The target was a DUF2283 domain-containing protein from Desulfurococcaceae.

Target sequence: MEKKYFIENLGNVWIEYDRQNDILYLHFTTEIGDADEEVLSEDGDVVFRLKEGRLISVMVLNFSEKIGGTII

Starting minibinder sequence: SVERIVDAVRRNMSGYNITRIDTDDPENGVILIVEISPDVTVTIYISEKGQVSFEFIVNIPEGTNRLPRDDIRGVLRALRVLIAAR

A model of the two together, with the target as the first chain:
């Protein structure tokens, strides 16, 4: 099934690291809202969070294990 | 400029097939189509003033919302390149 996801404004990207849970967040909007759709890597460690076809954030789980340049 | 962004994409995404389309639309003057995999394509819209938007198109089997790690990595690489180049 083909799906299209859009990012309109790259100027509002900000980064947050949750040390307690080892999660890196990339946030593309200041709007606080729940995702209505998620697209994940097969292992579930990278999560694209979407609302109405727009990317609102990316989560990278187990981030410290990935610092070796595998992703990001 | 448009060409600086195009050059950044070509340098950092050189392992992928990249198609350039020049348009006369000042809002989307150059379109780059980057084939991440048979199932994932990133389309980058670059205005004449260097503003960037992009979309990615994915073919996901019904009943799942998961993509291969390499496909995700390709989309994330495109995103990193565009954020740095903007």
């Amino acid at each position: 099934m083909e799906k299209k996801y859009f990012i309109e404004n790259l100027g509002n990207v900000w980064i947050e690291y949750d040390r307690q849970n080892d999660i890196l967040y990339l946030h593309f909007t200041t709007e606080i809202g729940d995702a209505d759709e998620e697209v994940l890597s097969e292992d579930g460690d990278v999560v694209f969070r979407l609302k109405e076809g727009r990317l609102i954030s990316v989560m990278v789980l187990n981030f410290s294990e990935k610092i070796g340049g595998t992703i990001i | 400029s448009v060409e600086r962004i195009v050059d950044a994409v070509r340098r950092n995404m050189s392992g992928y097939n990249i198609t350039r389309i020049d348009t006369d639309d000042p809002e989307n003057g150059v379109i780059l189509i980057v084939e991440i995999s048979p199932d994932v394509t990133v389309t980058i819209y670059i205005s004449e003033k260097g503003q960037v938007s992009f979309e990615f198109i994915v073919n996901i089997p019904e009943g799942t919302n998961r993509l291969p790690r390499d496909d995700i990595r390709g989309v994330l690489r495109a995103l990193r390149v565009l954020i740095a180049a903007r």

All structures and binding effects described here were predicted by computation, and none was measured.

## Mutant 1

Mutating binder arginine 66 and leucine 76 to alanine was predicted to reduce affinity sharply. In the parent sequence, loop residue Arg66 hydrogen-bonded to the target backbone at Ser41 and Glu42, while helical Leu76 lay against target Val46, Phe48 and Ile71. The mutant could not be placed reliably, and the two losses could not be separated.

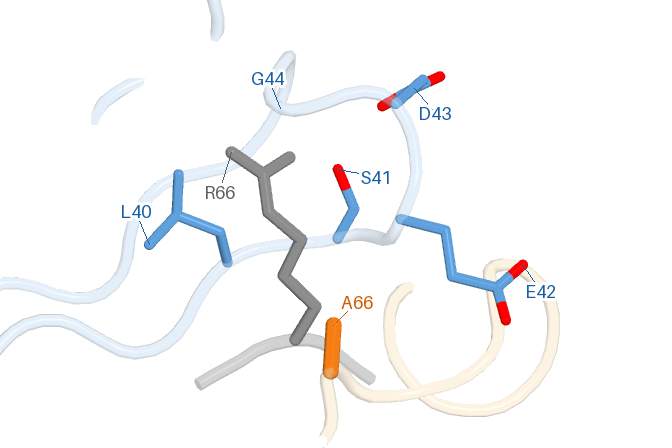
Arginine 66 (gray) to alanine (orange), overlaid on the parent pose, with target Leu40, Ser41 and Glu42 in blue. Dashes in these pictures mark polar contacts in a single prediction; only those that persist from model to model count as bonds in the text.

## Mutant 2

There was reason to expect that leucine 79 to valine with arginine 86 to tyrosine left binding neither stronger nor weaker. Val79 preserved the helix's nonpolar contact with target Phe28. Tyr86 still touched target Gly11 but lost arginine's packing and hydrogen bond with Leu10. The parent sequence was retained.

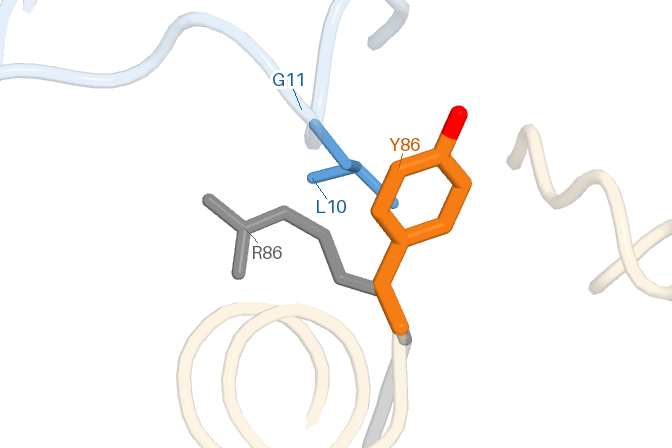
Arginine 86 to tyrosine, beside target Leu10 and Gly11.

## Mutant 3

Leucine 67 to asparagine with arginine 73 to isoleucine gave what was predicted to be a much worse binder. Loop residue Leu67 had rested on target Val39, while helical Arg73 had hydrogen-bonded to the backbone of target Thr70. Asparagine is poorly suited to nonpolar packing, and isoleucine's side chain cannot hydrogen-bond, but no dependable complex emerged to test either explanation.

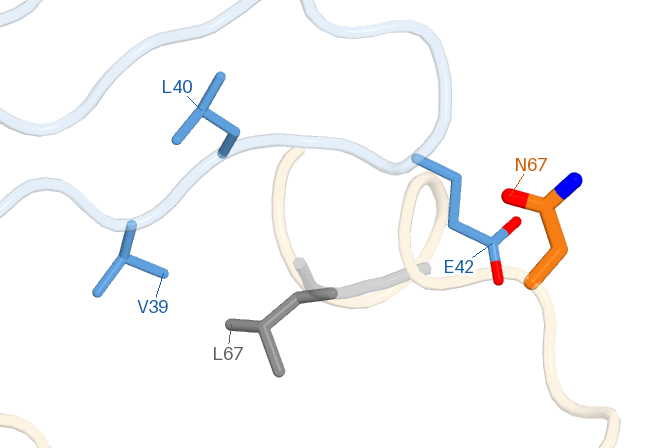
Leucine 67 to asparagine, overlaid on the parent pose near target Val39, Leu40 and Glu42.

## Mutant 4

With glutamate 55 and valine 75 both mutated to tryptophan, modelled binding was far weaker than for the parent sequence. Glu55, on the binder's fourth strand, had lain against target Lys4 and Phe6, and helical Val75 against target Phe48. The large rings may have crowded these sites, although the mutant's placement was uncertain.

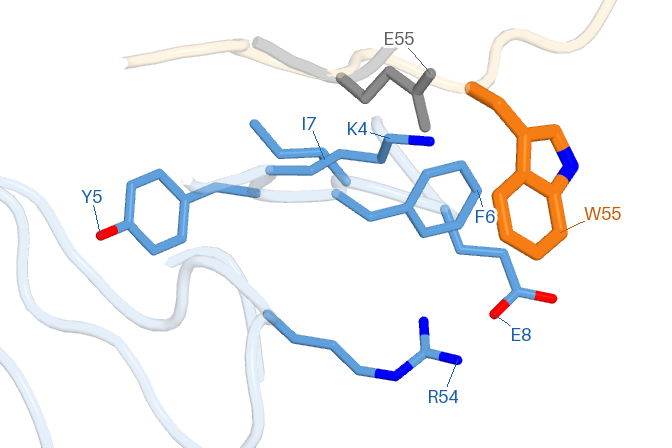
Glutamate 55 to tryptophan, overlaid on the parent pose near target Lys4 and Phe6.

## Mutant 5

After mutation of isoleucine 57 to leucine and asparagine 65 to histidine, binding was expected to decrease. Strand residue Ile57 had contacted target Glu2 and Lys4, and loop residue Asn65 had hydrogen-bonded to the target backbone at Glu38 and Leu40. Either change of shape could have disturbed the fit, but the resulting model was too uncertain to tell.

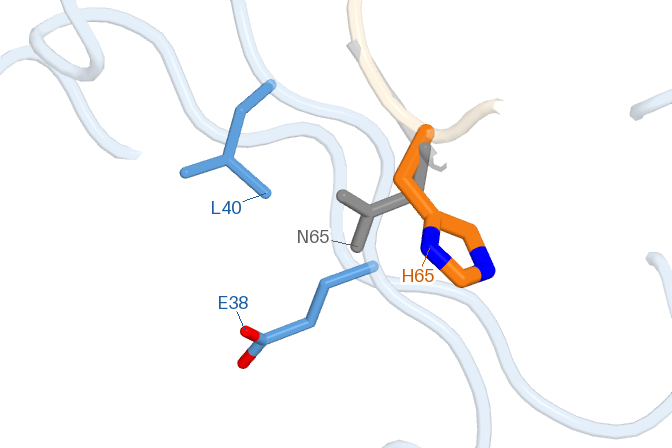
Asparagine 65 to histidine, beside target Glu38 and Leu40.

## Mutant 6

Valine 58 to asparagine with leucine 67 to phenylalanine was predicted to be strongly affinity-reducing. Val58 had paired with the backbone of target Lys3 and leaned on Tyr5, while Leu67 had met target Val39. No reliable pose was found; polarity beside the tyrosine and excess bulk in the loop were both plausible causes.

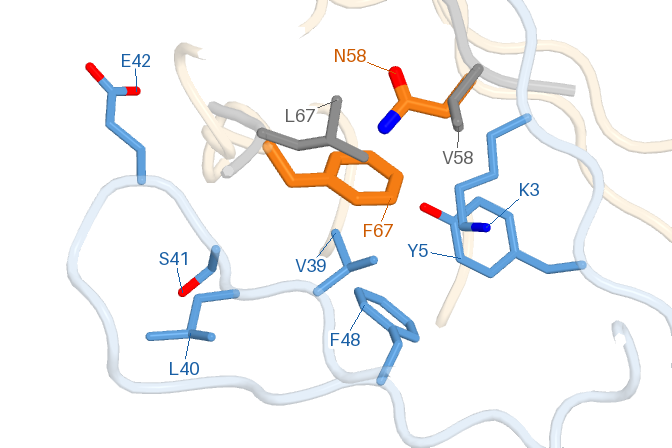
Valine 58 to asparagine and leucine 67 to phenylalanine, with target Lys3, Tyr5 and Val39.

## Mutant 7

There was reason to expect much weaker binding from isoleucine 57 to tryptophan with asparagine 65 to leucine. Tryptophan added bulk where Ile57 had met target Glu2 and Lys4, and leucine lacked the amide suited to bonding with the backbone of target Glu38. Without a trustworthy pose, neither explanation could be preferred.

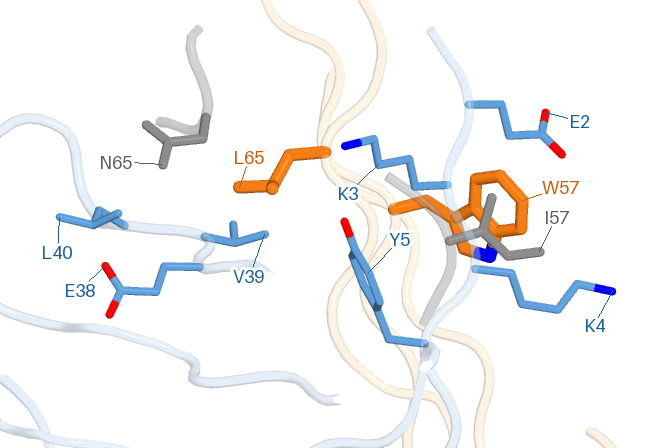
Isoleucine 57 to tryptophan and asparagine 65 to leucine, overlaid on the parent pose near target Glu2, Lys4 and Glu38.

## Mutant 8

Phenylalanine 54 to methionine with leucine 79 to isoleucine yielded a far better predicted binder. Met54 kept the strand's backbone pairing and packing with target Ile7 and also reached Leu10. Ile79 retained target Phe28 and added Ile7, which binder Phe56 now touched too. Closer nonpolar packing around Ile7 may have outweighed the loss of a salt bridge between binder Arg69 and target Asp43. Neither mutation could be credited alone, and both entered the parent sequence.

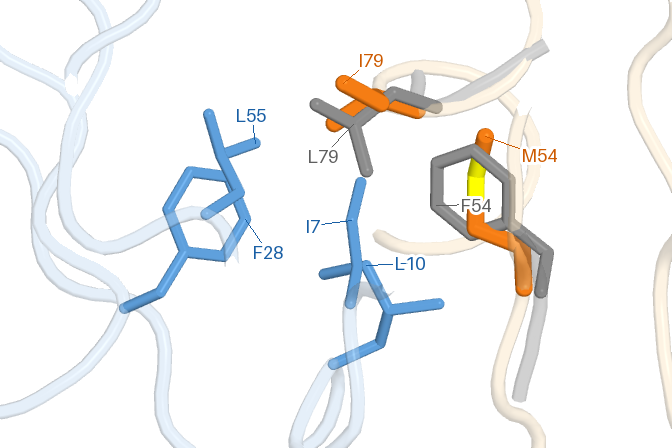
Phenylalanine 54 to methionine and leucine 79 to isoleucine, with target Ile7, Leu10 and Phe28.

## Mutant 9

With glutamate 55 to lysine and arginine 86 to methionine in place, computed binding was much weaker than for the new parent sequence. There, Glu55 formed a salt bridge with target Lys4, and terminal Arg86 touched target Leu10 and Gly11. Lysine may have turned attraction into repulsion, though the mutant gave no convincing complex.

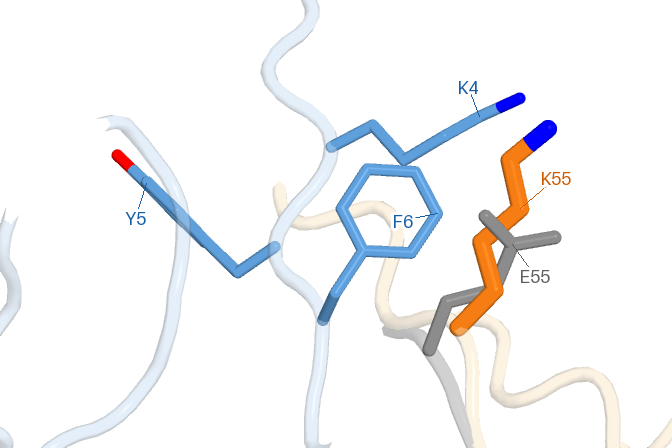
Glutamate 55 to lysine, overlaid on the parent pose near target Lys4 and Phe6.

## Mutant 10

When leucine 67 to asparagine was considered alone, binding was expected to fall steeply. Leu67 had packed against target Val39 while forming backbone hydrogen bonds with Leu40 and Glu42. Asparagine could in principle form the same backbone bonds, so the loss of a well-defined pose suggested that the nonpolar side chain anchored this loop.

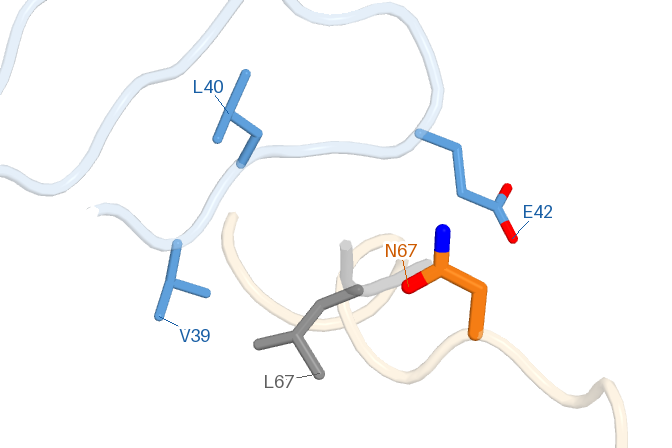
Leucine 67 to asparagine, superimposed on the parent pose beside target Val39, Leu40 and Glu42.

## Mutant 11

Glutamate 55 to valine with leucine 67 to threonine was predicted to lower affinity. Val55 still met target Lys4 and Phe6 but could not form the salt bridge. Thr67 kept both backbone hydrogen bonds yet no longer reached target Val39, again suggesting that backbone pairing was only part of leucine's contribution.

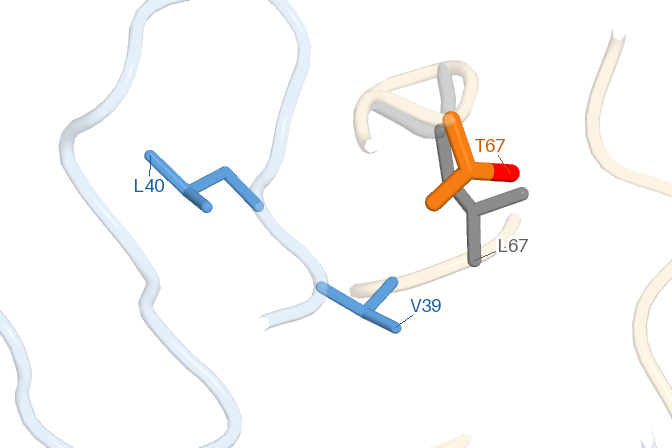
Leucine 67 to threonine, beside target Val39 and Leu40.

## Mutant 12

There was reason to expect essentially unchanged binding from glutamate 55 to valine with arginine 66 to lysine. Val55 touched only target Phe6, and binder Lys66 only target Glu42, without arginine's hydrogen bonds. These bonds and the salt bridge thus appeared dispensable, pointing to Thr67 as the likelier liability in the preceding mutant. Neither mutation was kept.

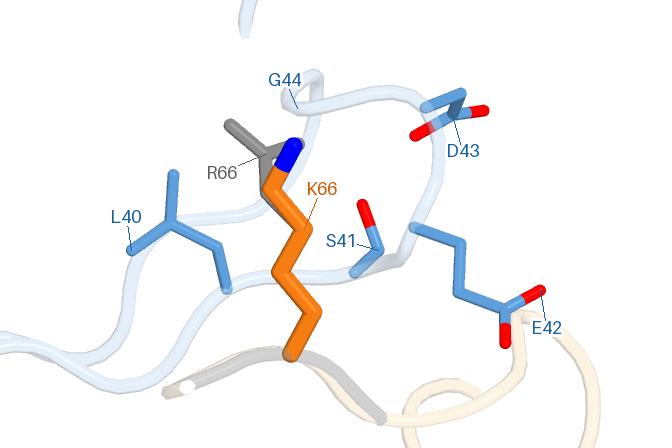
Arginine 66 to lysine, beside target Leu40, Ser41 and Glu42.

## Mutant 13

Binder isoleucine 72 to methionine with arginine 80 to serine was modelled as a neutral change. On the second helix, Met72 added target Val39 to existing contacts with Leu40, Ser41, Val46 and Phe48, whereas the short Ser80 lost hold of the target's terminal Ile72. The effects may have been small or may have cancelled, and the parent sequence stood.

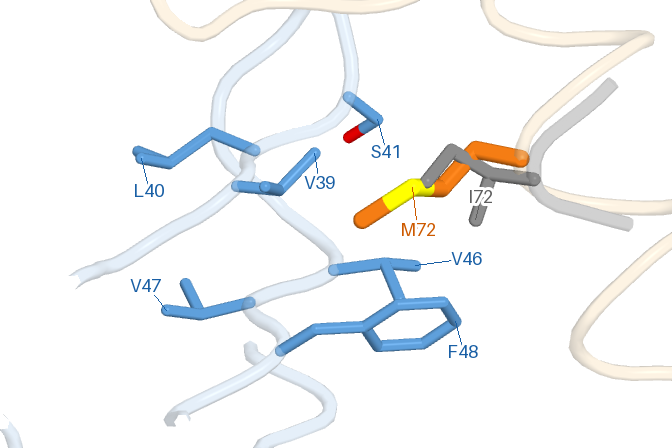
Isoleucine 72 to methionine, among target Val39, Ser41, Val46 and Phe48.

## Mutant 14

With threonine 43 and phenylalanine 56 both mutated to isoleucine, predicted binding was weaker than for the parent sequence. Position 43, on the binder's third strand, made no persistent target contact in either form. Ile56 kept the backbone bond to target Tyr5 but lost the ring's packing against Tyr5, Ile7 and Phe48, the likelier cause of the decline.

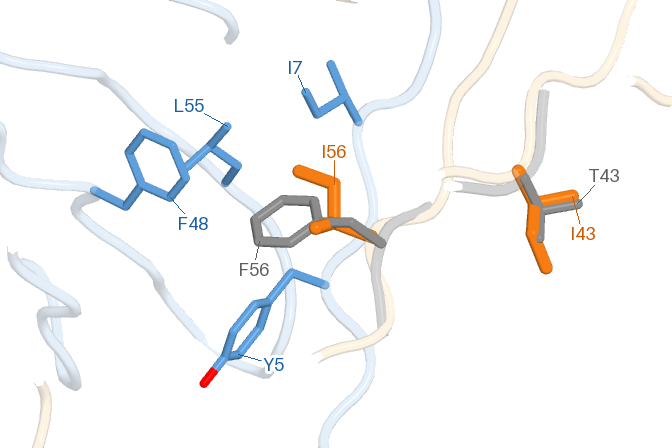
Threonine 43 and phenylalanine 56 to isoleucine, with target Tyr5, Ile7 and Phe48.

## Mutant 15

Once isoleucine 79 was mutated to asparagine, binding was expected to decrease greatly. Asn79 still touched target Ile7 but lost Phe28, and placing an amide among these nonpolar residues was probably costly. The return of the salt bridge between binder Arg69 and target Asp43 did not compensate.

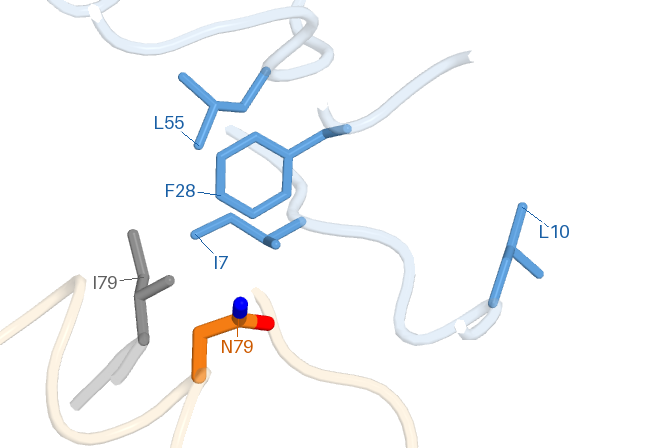
Isoleucine 79 to asparagine, beside target Ile7 and Phe28.

## Mutant 16

Arginine 80 to leucine with leucine 82 to isoleucine was predicted to enhance affinity. Leu80 stayed against target Ile72 without arginine's hydrogen bond, and Ile82 stayed against target Leu10, which binder Val52 now touched again. A more nonpolar helix face may have suited these aliphatic partners, although the contacts changed little. Both mutations were carried forward.

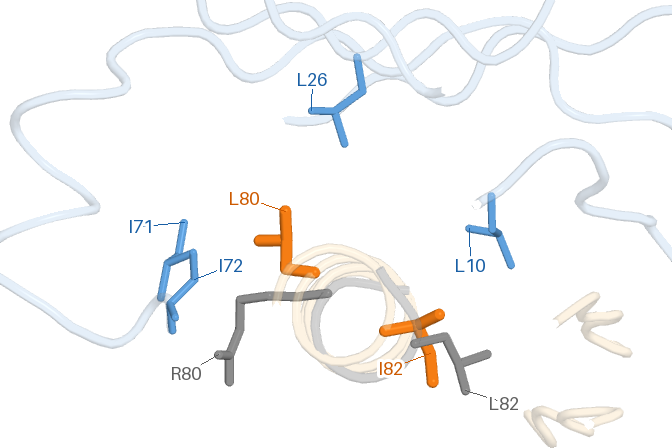
Arginine 80 to leucine and leucine 82 to isoleucine, with target Leu10, Leu26 and Ile72.

## Mutant 17

There was reason to expect that binder isoleucine 72 to alanine made binding stronger. Ala72 retained only target Ser41, giving up Leu40, Val46 and Phe48, but binder Leu76, a helical turn away, gained target Val46 and Val60. The smaller side chain perhaps let the helix settle more favorably. This mutant became the parent sequence.

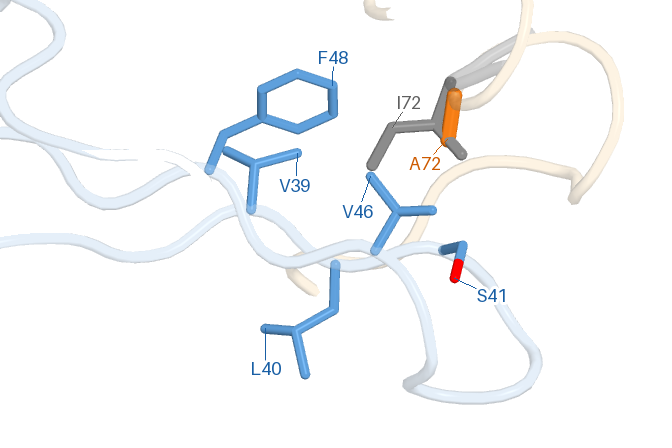
Isoleucine 72 to alanine, near target Ser41, Val46 and Phe48.

## Mutant 18

Leucine 80 to tryptophan was predicted to be a neutral change. Leu80 now lay against target Leu26, and Trp80 spanned both that residue and target Ile72. The extra reach brought no evident benefit, so leucine remained.

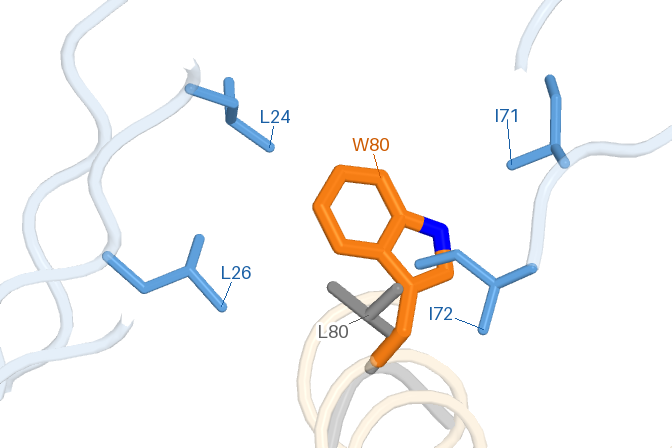
Leucine 80 to tryptophan, beside target Leu26 and Ile72.

## What the predictions favored

The best design was mutant 17, whose predicted binding far exceeded that of the start. It carried Met54, Ala72, Ile79, Leu80 and Ile82.

Final sequence: SVERIVDAVRRNMSGYNITRIDTDDPENGVILIVEISPDVTVTIYISEKGQVSMEFIVNIPEGTNRLPRDDARGVLRAILVIIAAR

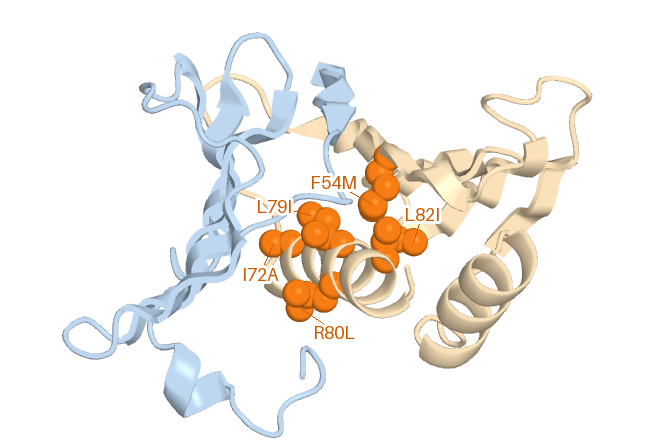
The final complex, with the target pale blue, the binder pale orange and side chains that differ from the start as orange spheres.

The predictions favored a binder that combined backbone pairing with well-fitted nonpolar side chains. Along binder residues 54 to 60, which paired with the target's N-terminal strand, they favored an aromatic ring at 56 and methionine at 54, the latter tested only alongside Ile79. Position 55 accepted glutamate or valine. In the loop, which followed target Glu38 to Glu42, Leu67 was preferred to every replacement tried and Asn65 was best left alone, while position 66 tolerated arginine or lysine.

On the helix, the predictions favored a small residue at 72 and aliphatic residues at 76, 79, 80 and 82, with Ile79 meeting target Ile7 and Phe28; position 80 was comparatively permissive. The clearest thing to avoid was polar asparagine at the nonpolar anchors 67 and 79. Paired mutations also cautioned, less specifically, against lysine at 55, asparagine at 58, alanine at 66 or 76, and tryptophan at 55, 57 or 75.